# Editing an antibody Fv against bacterial dodecin

Target dodecin: MGDHIYKIIELAGSSTTTVEDAIQNAIARASKTIRNMRWFEVIETRGRIENGKVARWEVIIKVGFVLEDTL

Starting Fv: VH: EVQLVESGGGLVQPGGSLRLSCAASGFTLRGYGMHWVRQAPGKGLEWVASIIGLLSITSYADSVKGRFTISADTSKNTAYLQMNSLRAEDTAVYYCARARIAVGPRLRYSFEISLDYWGQGTLVTVSS VL: DIQMTQSPSSLSASVGDRVTITCRASQSDALILAWYQQKPGKAPKLLIYSADKLQSGVPSRFSGSRSGTDFTLTISSLQPEDFATYYCQQSLNFSLTFGQGTKVEIK

This is the structural model for those sequences.
Amino acid sequence: MGDHIYKIIELAGSSTTTVEDAIQNAIARASKTIRNMRWFEVIETRGRIENGKVARWEVIIKVGFVLEDTL
Amino acid sequence: EVQLVESGGGLVQPGGSLRLSCAASGFTLRGYGMHWVRQAPGKGLEWVASIIGLLSITSYADSVKGRFTISADTSKNTAYLQMNSLRAEDTAVYYCARARIAVGPRLRYSFEISLDYWGQGTLVTVSS
Amino acid sequence: DIQMTQSPSSLSASVGDRVTITCRASQSDALILAWYQQKPGKAPKLLIYSADKLQSGVPSRFSGSRSGTDFTLTISSLQPEDFATYYCQQSLNFSLTFGQGTKVEIK
């Protein structure tokens, strides 16, 4: 990681299957509008419980990206 | 000293299955991404699959999705590639390789993947 | 998918020559790119990561640079051990893509 200045955003991801899928869903959605994503950081994971089972995983991540005009 | 040793290659018929192993030494798998890259005879390098760190995030090339499964066993410090429904075009030398996945004190996961250590490969031949 | 176009596919050069190999990304964005050297019968070896950073143990005659969507590997003075095939590789959202390779042959 060079001396880039990063813009940082927080994203909430979710999945009915796994925490890793919730992370990937958040990153995939962000990649549609954000270029030059360099890293992510998991801040929090949560589970919604229904009928004694985890019905949905939720995750909060930060994503760092470099602005195109600073490359 | 960092080493990666692939094993499990061999001759298999189309439609068959094979499991490759990548035994790691000199480092602990937990802190790294593990990647399979293949090379068909006389051809270039082709990425196959990745498993990334403690999060067990997996990704696959389109050509192998639904047929191949990457996994890791941290107690044996070994990554695996389960290959099902094999086709002639899967014939290649299969390399495993590693990349660091975390940056900084809060375990930031870099999207940069550069494969700093490679095994010597194991040959998979799929033919009738 | 972002495609990498690597050029040339092969070249012939003499010891001492300056050699330049190019990878072009199909989109204008800040891709993270690595360069690898592969000799026949051997696994690839990382030379350059993050477009321009030299991997530990790699001779300083190797360098990488970027201009827009063009990434360049330069060997400033070709040595006998540098005759090999070179690959660029980018990563995007947990996926990897390799260039098709450049074979560097002795003239």

The Fv sat across a target helix carrying E20, I23, Q24 and I27, a loop around R35 and M37, and the strand from R38 to E41. CDR-H2 met the helix, CDR-H3 ran along the strand, and VL reached the loop and I27.

Nothing was assayed: all structures and effects on binding are model predictions. Numbering is sequential along each chain; binder residues are marked VH or VL, and unmarked residues are the target's.

## Trial 1: VL N93->Y

VL N93, in CDR-L3, only grazed target I27, S31 and M37. The predicted verdict on tyrosine was a gain, and this became the working design. The ring packed against all three residues, and VL F94 picked up Q24. The larger side chain probably covered a mostly nonpolar patch that asparagine had left open.

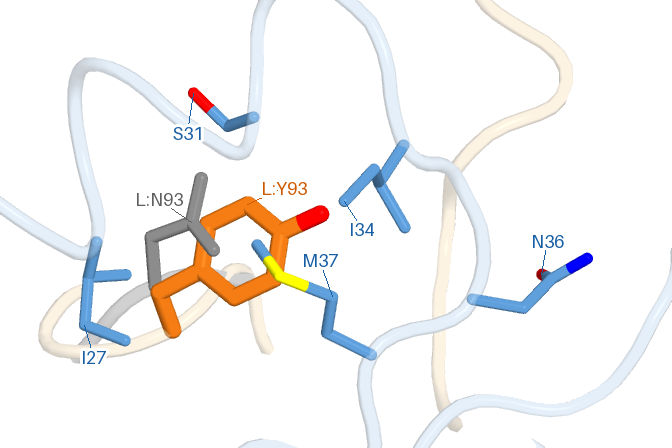
VL N93->Y beside I27, S31 and M37, with the old side chain gray, the new one orange and target residues blue. In every panel, a dashed line is a polar contact in that particular model; the text counts only contacts that most of the models share.

## Trial 2: VH F111->V

VH F111, in CDR-H3, packed against I27 and M37 through F40, and made a backbone hydrogen bond with R38. In predicted binding, valine was a long step backward. The model could not place the variant reliably. Valine was presumably too short to bridge helix and strand as the ring had.

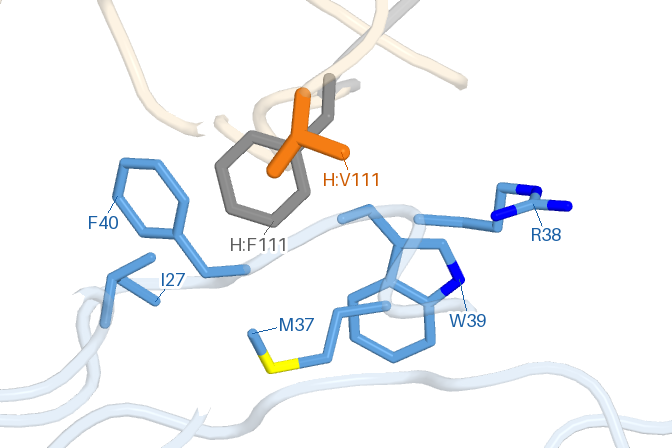
VH F111->V with target I27 and M37 through F40.

## Trial 3: VH R106->G + VL I32->L + VL Y93->N

VH R106 lay against E41, VL I32 had no persistent contact, and VL Y93 covered I27, S31 and M37. All told, the variant was expected to bind far more weakly. VL L32 reached R38, but the glycine and asparagine only skimmed their partners. Undoing the first trial probably hurt, as may removing a positive charge beside E41.

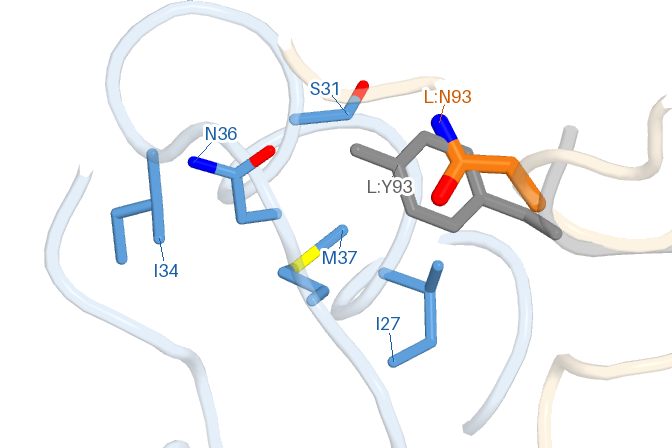
VL Y93->N near target I27, S31 and M37.

## Trial 4: VL L31->K

VL L31, in CDR-L1, brushed N36 and R38. Swapped into the working design, lysine impaired modelled binding. Its contacts were just as faint, and VH I57 even gained F40, so contacts did not explain the loss. A positive charge near R38 may have been unwelcome.

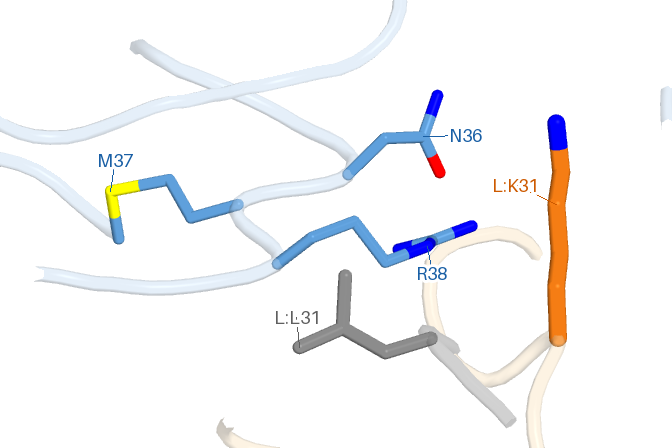
VL L31->K beside target N36, M37 and R38.

## Trial 5: VH T58->I + VH R108->Q + VH F111->Y

VH T58 made a backbone hydrogen bond to Q24. VH R108 touched M1 and W39 and formed a salt bridge with E41, while VH F111 spanned helix and strand. With these edits, the Fv ended up a much weaker predicted binder, and no dependable pose emerged. The lost charge or a hydroxyl in a snug nonpolar site could have been responsible.

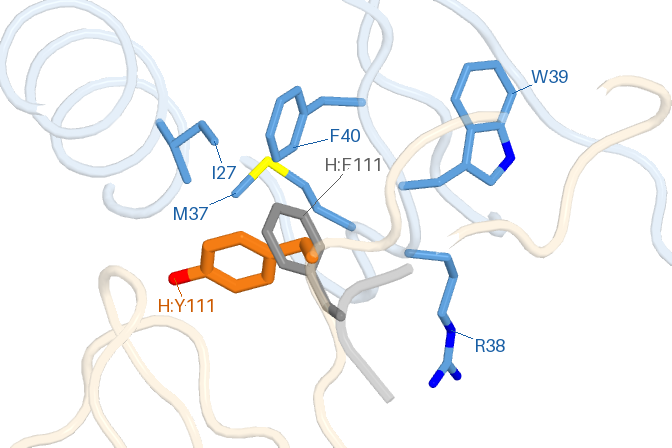
VH F111->Y with target I27 and M37 through F40.

## Trial 6: VH S110->D + VL D29->N + VL Y93->L

VH S110 lightly touched M1, R38 and W39; VL D29 grazed R35 and N36; VL Y93 rested on I27, S31 and M37. Relative to the working design, the edits made a poorer binder in the model. The aspartate stayed peripheral and VL N29 packed on R35, but VL L93 kept only I27. Reduced packing or the new charge may have cost something.

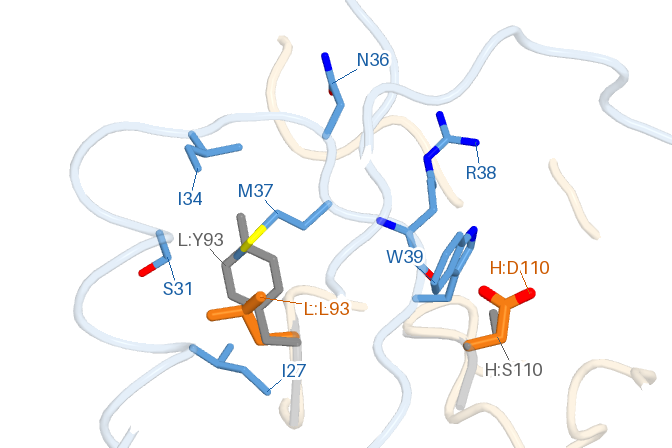
VL Y93->L and VH S110->D near target I27, S31, M37, R38 and W39.

## Trial 7: VH S56->N

VH S56, in CDR-H2, made glancing contact with E20. The computed verdict on asparagine was neutral, and the working design stayed as it was. The contact remained marginal, so one small polar residue seemingly served as well as another.

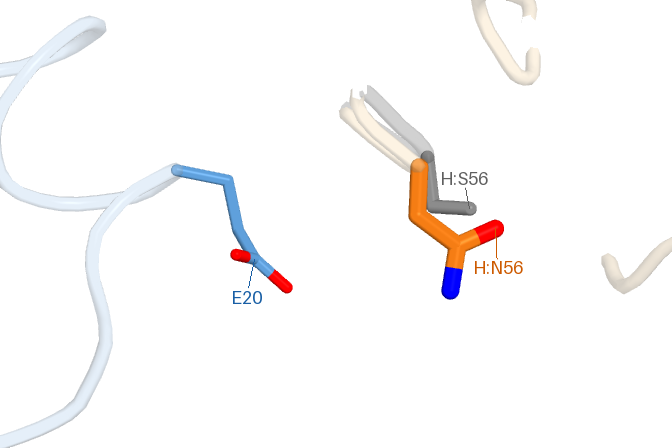
VH S56->N beside target E20.

## Trial 8: VH F111->L + VL I32->L + VL Y93->N

VH F111 and VL Y93 both packed on I27 and M37, whereas VL I32 had no lasting partner. For predicted binding, this combination was a major setback, leaving no convincing pose. Taking two rings off the same patch probably stripped away much of its nonpolar packing.

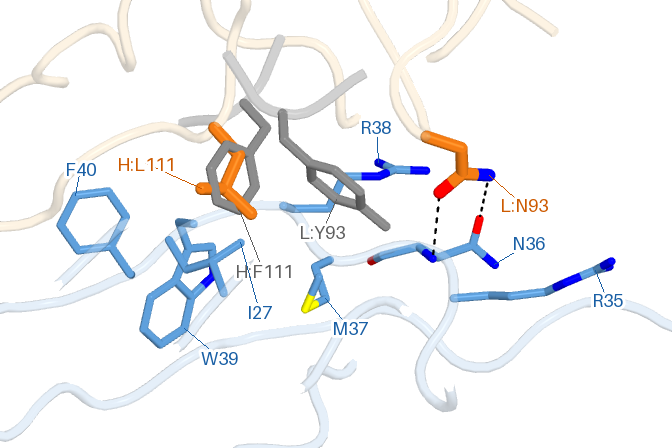
VH F111->L and VL Y93->N around target I27 and M37 through F40.

## Trial 9: VH I57->T + VH S110->G + VH F111->L

VH I57 packed along the helix at E20, I23 and Q24. VH S110 skirted the strand on which VH F111 sat. Altogether, the variant was predicted to bind much more weakly, and its placement was uncertain. Losing the ring was again a suspect, although threonine also offered the helix less nonpolar surface and glycine may have loosened CDR-H3.

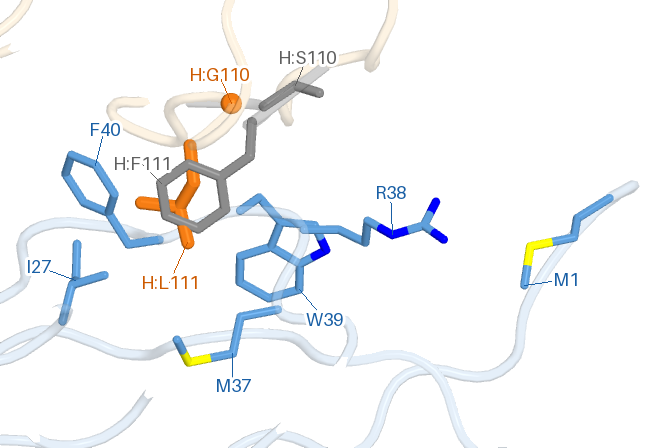
VH F111->L and VH S110->G with target M1, I27 and M37 through F40.

## Trial 10: VH G53->P + VH S110->D + VL Y93->N

VH G53 had no regular target contact, VH S110 brushed M1, R38 and W39, and VL Y93 covered its helix-and-loop patch. Put into the working design, these edits reduced computed binding. The proline made no steady contact, the aspartate only faint ones, and VL N93 packed on I27 alone; VH I57 also lost E20. Giving up the tyrosine could account for the drop, without clearing the other edits.

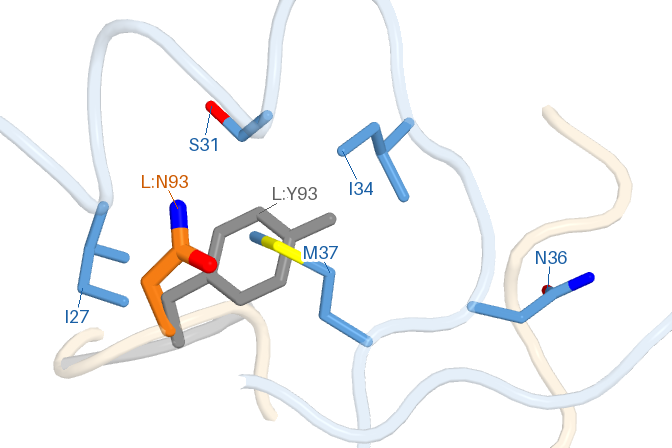
VL Y93->N facing target I27, S31 and M37.

## Trial 11: VH S56->N + VH E112->D + VL D29->N

VH S56 grazed E20, VH E112 had no consistent partner, and VL D29 skimmed R35 and N36. With all three swapped, the Fv came out a stronger predicted binder and became the working design.

VH N56 now packed against and hydrogen-bonded to E20, VH D112 brushed M1 and R38, and VL N29 packed on R35. Elsewhere, VH L107 gained V42 and VL S28 hydrogen-bonded to R35. Since VH S56->N alone had been neutral, the gain probably required at least one of the other edits, perhaps through small loop adjustments.

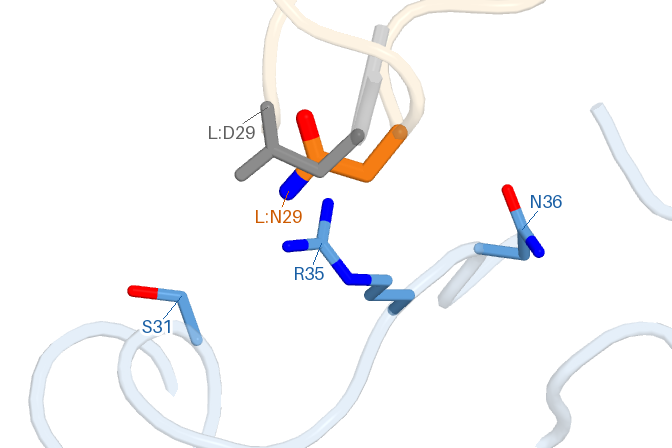
VL D29->N near target S31, R35 and N36.

## Trial 12: VL N29->K

VL N29 packed against R35. Lysine gave a binder predicted to be equivalent to the working design, which kept its asparagine. The new side chain only grazed S31, R35 and N36, suggesting that this position had room to turn a charge toward solvent.

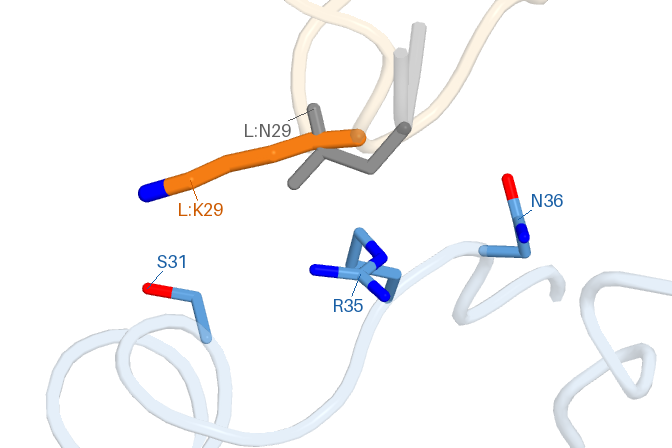
VL N29->K near target S31, R35 and N36.

## Trial 13: VH L54->P + VH L55->F + VL Y93->L

VH L54 had no stable contact, VH L55 lay on F40, and VL Y93 touched I27, S31 and M37. The modelled verdict was a gain, and all three edits entered the working design.

VH F55 packed on V19, I23, V42 and T45, a largely nonpolar surface between helix and strand. VH P54 stayed off the target, VL L93 held I27 and M37, and VH N56 lost its grip on E20. The new ring was the likeliest contributor, perhaps positioned by the proline, but no variant separated them.

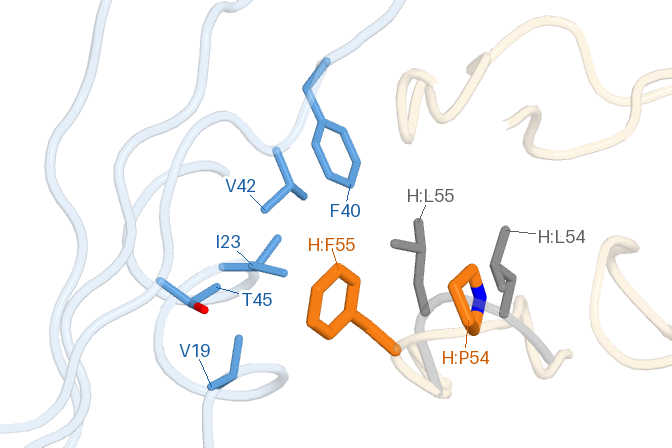
VH L55->F and VH L54->P with target V19, I23, F40, V42 and T45.

## Trial 14: VH R108->L + VH F111->Q + VL N29->S

VH R108 packed on W39 and paired with E41, VH F111 bridged I27 and the strand, and VL N29 touched R35. In expected binding, the variant fell far behind the working design. No trustworthy pose remained, plausibly because a salt bridge and the central aromatic packing went together.

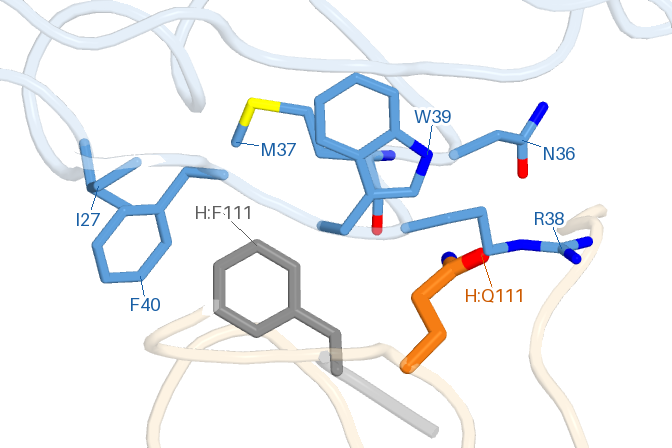
VH F111->Q, laid onto the earlier design's pose, with target I27 and M37 through F40.

## Trial 15: VH T58->Y + VL S50->Y + VL D52->A

VH T58 hydrogen-bonded to Q24 through its backbone, while VL S50 and VL D52, in CDR-L2, just reached M1. Overall, the variant was predicted to bind far more weakly. The bond to Q24 survived, and only the faint M1 contacts vanished, too little to explain so large a loss. The bulky tyrosines may have disturbed their loops.

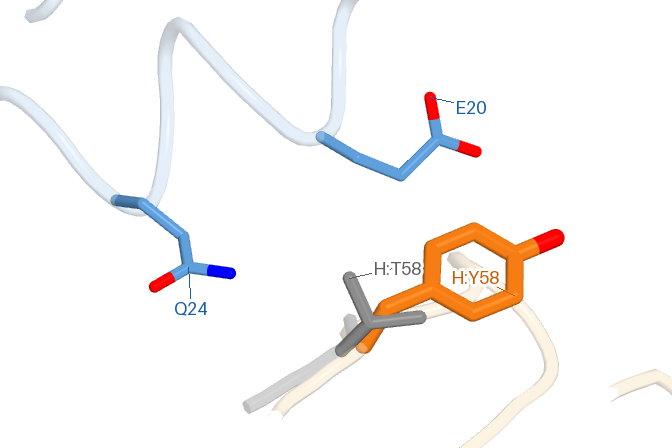
VH T58->Y beside target E20 and Q24.

## The final design

The best design came from trial 13: VH: EVQLVESGGGLVQPGGSLRLSCAASGFTLRGYGMHWVRQAPGKGLEWVASIIGPFNITSYADSVKGRFTISADTSKNTAYLQMNSLRAEDTAVYYCARARIAVGPRLRYSFDISLDYWGQGTLVTVSS VL: DIQMTQSPSSLSASVGDRVTITCRASQSNALILAWYQQKPGKAPKLLIYSADKLQSGVPSRFSGSRSGTDFTLTISSLQPEDFATYYCQQSLLFSLTFGQGTKVEIK

It differed from the start by VH L54->P + VH L55->F + VH S56->N + VH E112->D + VL D29->N + VL N93->L. Its predicted binding was far better, and its interface was modelled with confidence.

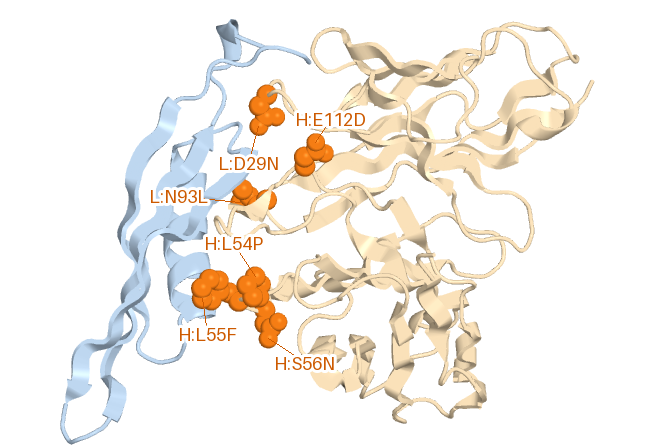
The final complex, with the target pale blue, the binder pale orange and side chains that differ from the start as orange spheres.

## What this target wants

The predictions favored CDR-H3 lying along the target strand, with backbone hydrogen bonds from VH L107, VH Y109 and VH F111 to V42, F40 and R38. Phenylalanine at VH 111 looked central: every variant lacking it fared far worse, though only valine was tried alone. VH R106 and VH R108 supplied positive charges for E41, and the combinations that removed either also lost heavily.

Around that core, the model preferred nonpolar cover: phenylalanine at VH 55 toward V19, I23 and V42, isoleucine at VH 57 on the helix, VL F94 on I27 and F40, and tyrosine or leucine at VL 93 over I27 and M37. VH 56 accepted serine or asparagine, and VL 29 asparagine or lysine.

The predictions argued against asparagine at VL 93 and lysine at VL 31. Aspartate at VH 110 and tyrosines at VH 58 and VL 50 also deserve caution, although they appeared only alongside other edits.